Student: The target is a YjgF-like protein from Mycosphaerellaceae.

Target sequence: MSTSDSGVHIFNPKDNPSLAATYSQISVVPISETKRLISFAGQTGTSHGKADNEKLSFADQVRLALEKVDKNLAAVGASKKDIVMIRPYVVKLTGLSEENVKAKDDIFLQWWRSTEGDRLPPPDSLLGVDSLWSKETLFEIEVQCIADI

Starting minibinder: GVRAYVRMLLTFARNDRDEIANNRELLRDGKGVTEGQKRGLRIQVRAVSRQARRTARRAARLARRDLTPAETRAVLAQL

Tutor: All structures and outcomes here are computed, not measured in experiments.

Student: Take A4L/D16P, in the binder's first helix. Ala4 grazes target Ile149, and Asp16 hydrogen-bonds to target His9. Does this make association less stable?

Tutor: Yes, predicted association becomes much less stable, with no reliable docking. Proline cannot form Asp16's bond and may disrupt the helix, though leucine could share the blame.

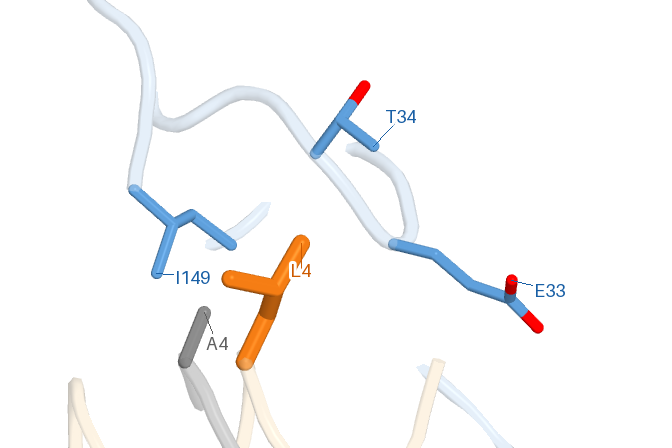
A4L near target Glu33, Thr34 and Ile149, with the old side chain gray, the new one orange and target residues blue. Each close-up shows one of several predicted models, with close polar atoms joined by dashes; a bond that most other predictions lack is treated as absent in the text.

Student: Binder Phe12, in the first helix, rests against target His9 and Val28. Is F12L an upgrade over the parent sequence?

Tutor: No, it's a predicted sideways move. Leucine keeps both contacts, and binder Thr55 now meets His9, so an aromatic ring seems optional here. Phe12 stays.

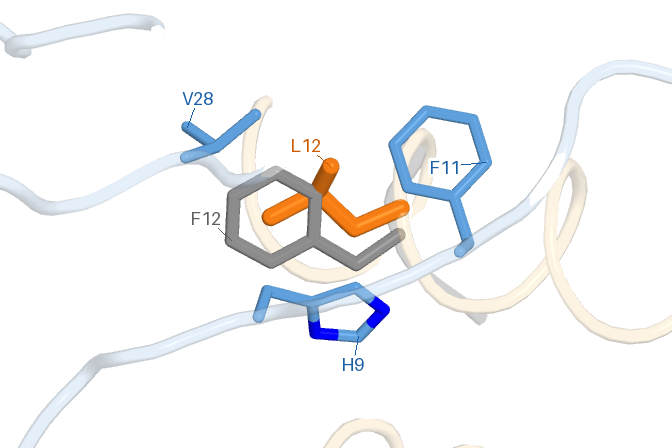
F12L beside target His9, Phe11 and Val28.

Student: Binder Tyr5 lies against target Pro30 and Ile149, while Leu62, in the second helix, has no lasting contact. Is Y5I/L62P better, worse or the same?

Tutor: Worse in the prediction, and its placement is uncertain. Isoleucine may cover less surface, or proline may break the helix; this mutant cannot separate the two.

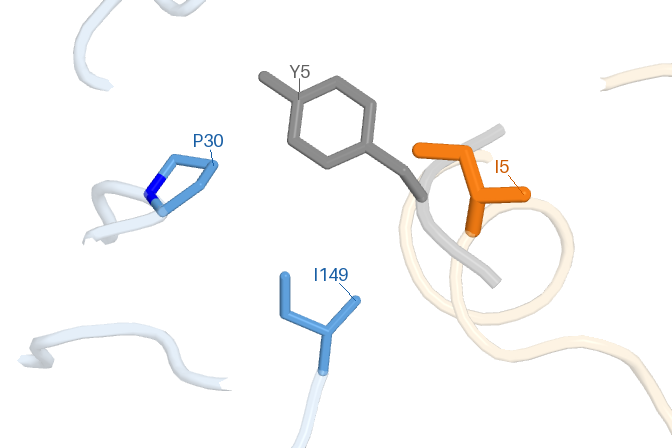
Y5I beside target Pro30 and Ile149.

Student: Does D16N, at the binder aspartate that bonds to target His9, destabilize association?

Tutor: Yes, modelled association becomes less stable, and no dependable binding arrangement emerges. Asparagine is similar in size but neutral, suggesting that the negative charge matters beside the histidine.

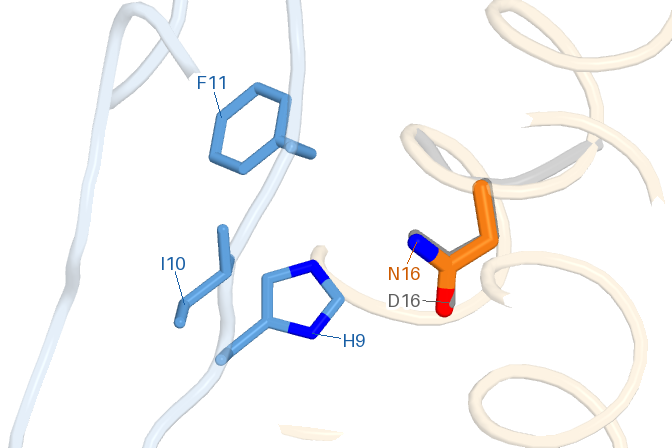
D16N near target His9, Ile10 and Phe11.

Student: In the binder's second helix, Gly40 brushes target Ala21, while Gln51 packs against His9 and hydrogen-bonds to it and the Ile10 backbone. Is G40W/Q51Y an upgrade?

Tutor: No, it's a predicted downgrade, without a trustworthy pose. Tryptophan may crowd the target's loop, and tyrosine may be unable to reproduce glutamine's bonds.

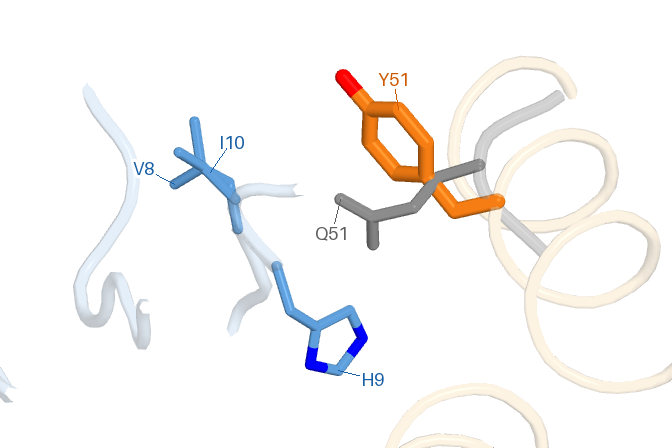
Q51Y near target Val8, His9 and Ile10.

Student: Binder Asn15, in the first helix, contacts target Phe11, Leu27 has no persistent contact, and Gly40 skims target Ala21. How does N15Q/L27I/G40S compare?

Tutor: Better, by prediction, so it becomes the parent sequence. Gln15 keeps Phe11 and hydrogen-bonds to the backbone of target Ala75. Ser40 nestles against Ala20 and Ala21, bonding to the latter's backbone, while Ile27 stays out of contact. Binder Leu41 and Ile43 gain target Leu19 and Ala21 respectively, though Tyr5 loses Ile149. Glutamine's reach and serine's hydroxyl plausibly help, but neither is tested alone.

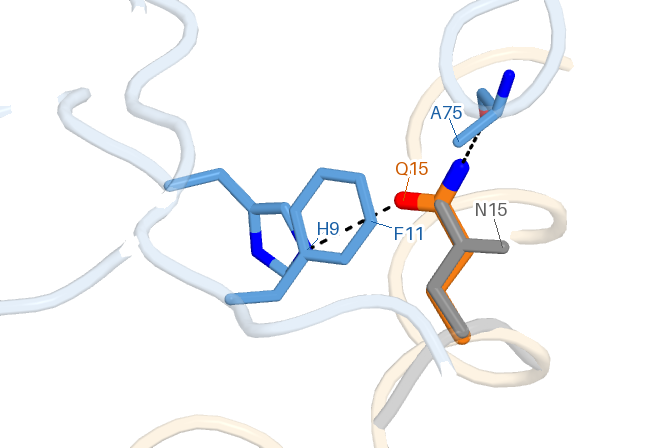
N15Q near target His9, Phe11 and Ala75.

Student: Binder Arg54, in the second helix, only grazes target Ser4. Does R54P make association less stable?

Tutor: No, computed association becomes more stable, and Pro54 joins the parent sequence. It just brushes target Ser2 and Ser4, while binder Tyr5 regains Ile149. Proline usually strains a helix, and these contacts don't clearly explain the gain.

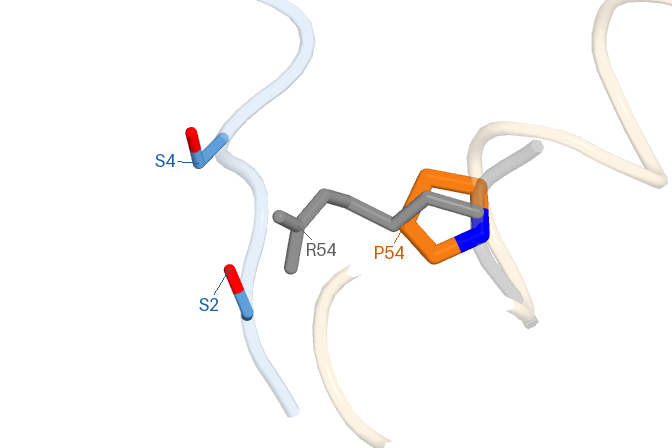
R54P near target Ser2 and Ser4.

Student: Binder Gln15 now leans on target His9 and Phe11 and bonds to Ala75's backbone. Is Q15M an upgrade?

Tutor: No, the prediction is a downgrade. Methionine touches target Phe11 and Val76, and binder Thr55 meets His9, but the backbone bond disappears. Extra nonpolar contact apparently cannot replace glutamine's amide.

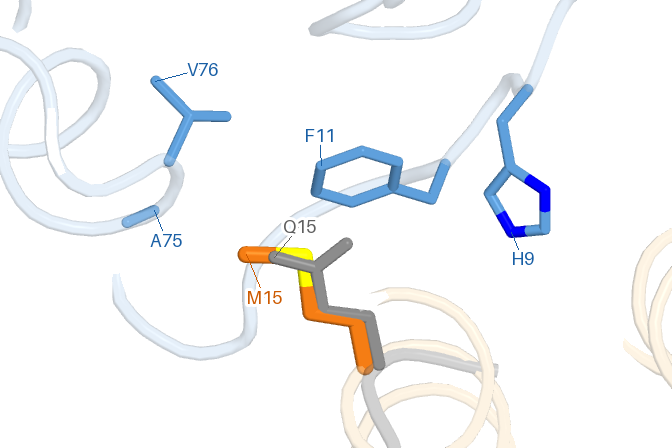
Q15M among target His9, Phe11, Ala75 and Val76.

Student: Back at binder Phe12, against target His9 and Val28, is F12K better, worse or the same?

Tutor: Far worse in the model, with no settled pose. Leucine is tolerated here, so the likely problem is putting a charge into a spot that favors hydrophobic packing.

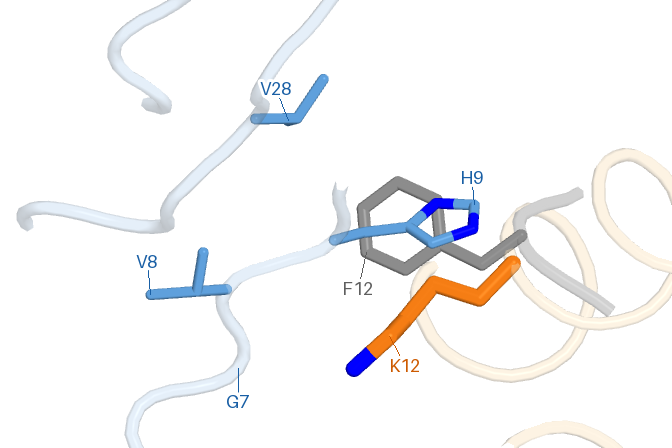
F12K near target Gly7, Val8, His9 and Val28.

Student: F12L/Q15S/P54S changes the binder's phenylalanine on target His9 and Val28, its glutamine bonded to Ala75, and its proline grazing Ser2 and Ser4. Does association become less stable?

Tutor: Yes, much less stable, as predicted here. Leu12 keeps its partners, Ser15 retains only Phe11, and Ser54 makes no regular contact. Binder Thr55 gains His9, but Met8, Ser40 and Ile43 lose target Pro30, Ala20 and Ala21 respectively. F12L alone makes little difference in the earlier parent sequence, so suspicion falls on the serines, with Ser15 probably too short to reach Ala75.

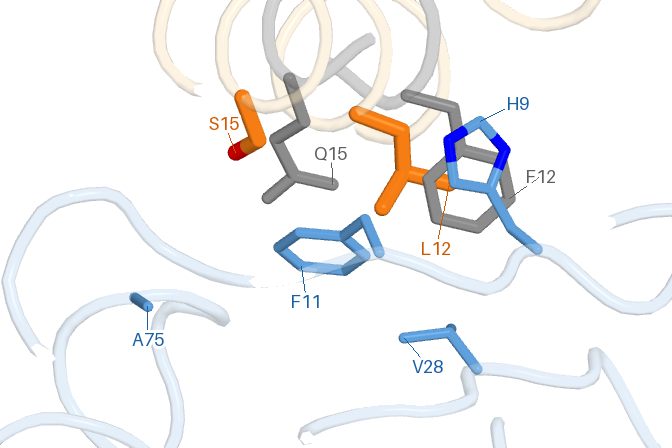
F12L and Q15S near target His9, Phe11, Val28 and Ala75.

Student: Binder Asp16 bonds to target His9, Gln44 in the second helix bonds to the Ser18 and Ala20 backbones, and Pro54 skims Ser2 and Ser4. Is D16N/Q44S/P54D an upgrade?

Tutor: No, it's a large predicted downgrade. Asn16 hardly reaches His9, and neither Ser44 nor Asp54 holds a contact. Binder Gln15 gains a bond to His9, while Tyr5 loses Ile149. D16N is already unfavorable alone, and losing Gln44's hold on the loop probably adds to the cost.

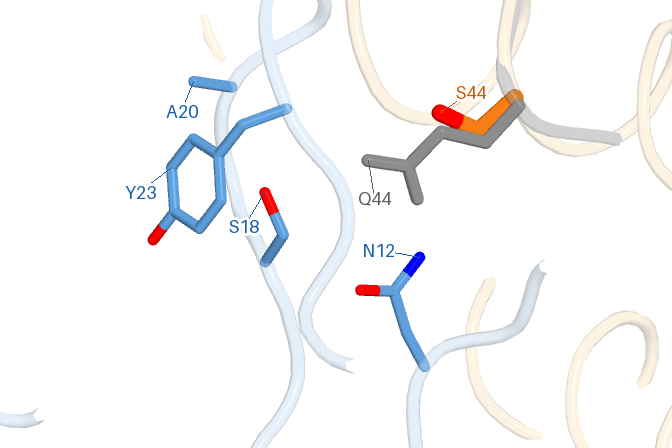
Q44S near target Asn12, Ser18, Ala20 and Tyr23.

Student: Binder Gln15 bonds to target Ala75, and Gln51 to His9 and Ile10. How does Q15V/Q51Y compare with the parent sequence?

Tutor: Worse, by computation. Val15 keeps only Phe11, and Tyr51 merely brushes target Ser2 and Thr3. Binder Asn22 gains a bond to target Lys14's backbone and Leu26 meets Pro17, but Tyr5 leaves Pro30 and Ile149. Both glutamines' bonds vanish, and either loss could be responsible.

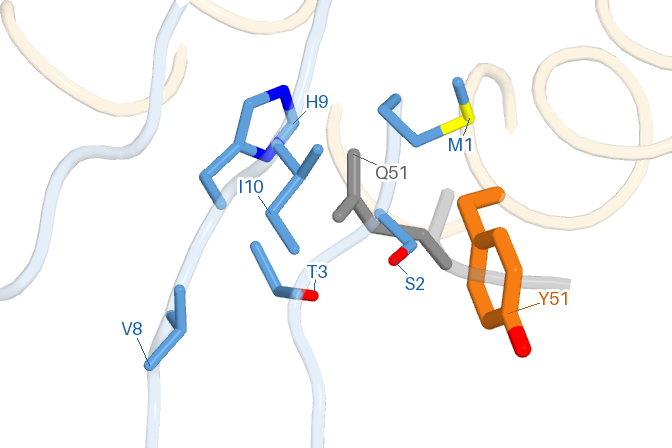
Q51Y near target Met1, Ser2, Thr3, Val8, His9 and Ile10.

Student: D16E lengthens the binder side chain that bonds to target His9. Does it make association less stable?

Tutor: Yes, modelled association becomes much less stable. Glutamate lies against His9 without hydrogen-bonding, binder Gln15 bonds there instead, and Tyr5 loses Ile149. Together with D16N, this suggests that both charge and length matter.

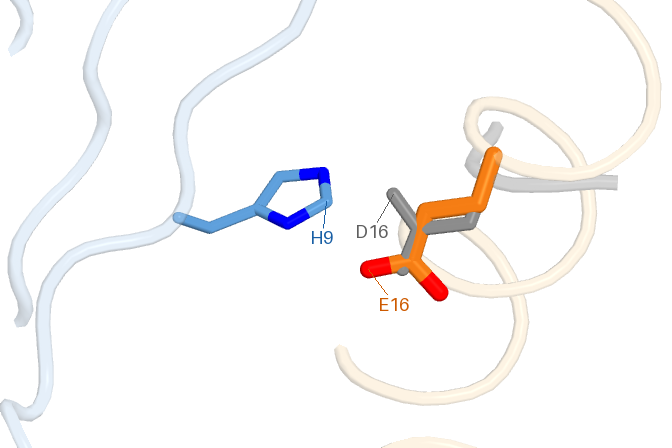
D16E beside target His9.

Student: Binder Phe12 covers target His9 and Val28, while Ser40 sits against Ala20 and Ala21, bonding to the latter. Is F12V/S40D an upgrade?

Tutor: No, it's a steep predicted downgrade, with no convincing docking. Valine may be too short to fill Phe12's place, and aspartate may sit poorly beside the alanines and their backbone carbonyls.

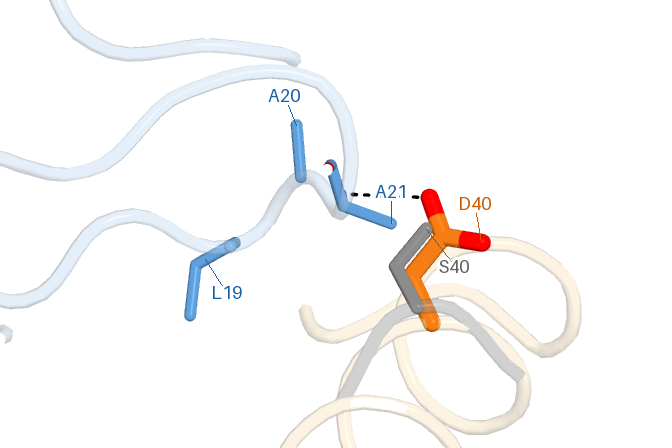
S40D near target Leu19, Ala20 and Ala21.

Student: Binder Gln37, in the second helix, touches target Leu19. Is Q37N better, worse or the same?

Tutor: About the same in the prediction. Asparagine keeps that contact and bonds to Leu19's backbone, while binder Leu26 meets target Pro17. The contacts don't explain why these additions bring no clear gain, and Gln37 stays.

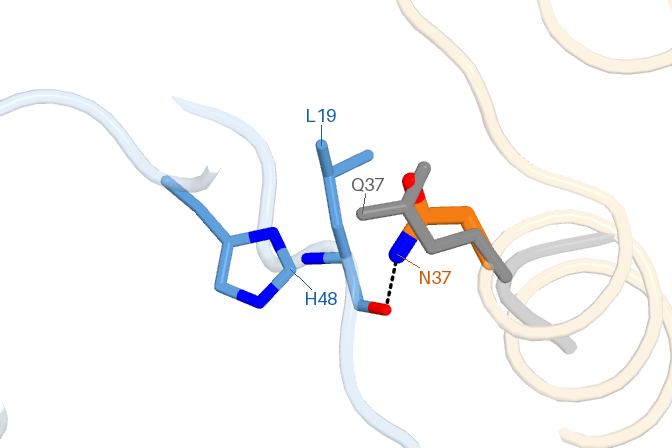
Q37N near target Leu19 and His48.

Student: Binder Glu19, in the first helix, rests on target Phe11 and Asn12 and bonds to Asn12's side chain and backbone. Ser49, in the second, has no lasting contact. Does E19Q/S49T make association less stable?

Tutor: No, predicted association becomes more stable, and both substitutions are kept. Gln19 preserves the packing and backbone bond but loses the side-chain bond. Binder Gln44 now bonds to Asn12, Tyr5 loses Ile149, and Thr49 stays out of contact. A neutral amide may be easier to bury beside Phe11, though threonine could also contribute.

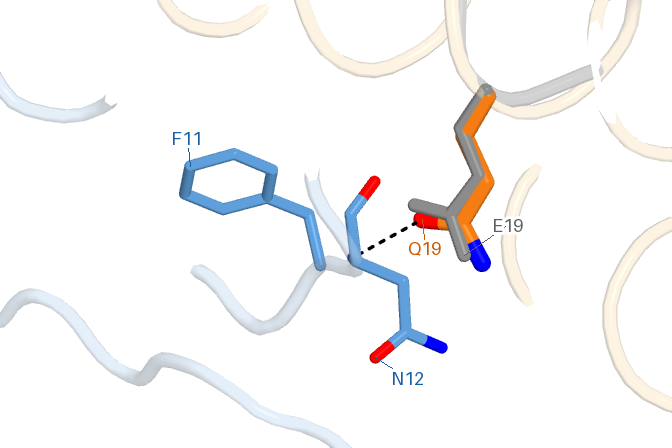
E19Q beside target Phe11 and Asn12.

Student: Which design is best overall?

Tutor: That last mutant, carrying N15Q/E19Q/L27I/G40S/S49T/R54P. It is predicted to bind far better than the start, with a confidently modelled interface.

Final sequence: GVRAYVRMLLTFARQDRDQIANNRELIRDGKGVTEGQKRSLRIQVRAVTRQARPTARRAARLARRDLTPAETRAVLAQL

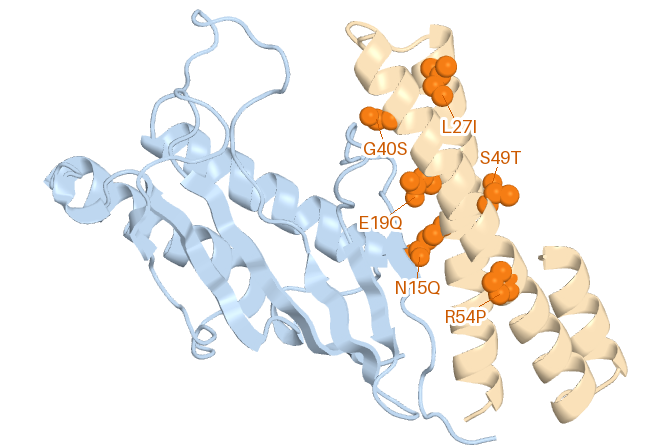
The final complex, with the target pale blue, the binder pale orange and side chains differing from the start as orange spheres.

Student: What does this target want from a binder?

Tutor: The predictions favor surrounding target His9 with a sizeable hydrophobic residue at binder position 12, phenylalanine or leucine, a short acidic Asp16, and Gln51, whose amide also reaches Ile10's backbone. Beside target Phe11, they favor Gln15, long and polar enough to bond to Ala75, with Gln19 holding Asn12. Binder Tyr5 and Met8 supply hydrophobic cover around target Pro30 and Ile149.

Along the target loop from Ser18 to Ala21, the favored designs combine a small Ser40, hydrophobic Leu41 and Ile43, backbone bonds from Gln44, and either amide at position 37. Pro54 is favored for unclear reasons.

The predictions discourage lysine at 12, changing Asp16's charge or length, and removing Gln15's amide. Tryptophan or aspartate at 40, serine at 44 and tyrosine at 51 also look unfavorable, though each appears only alongside other substitutions.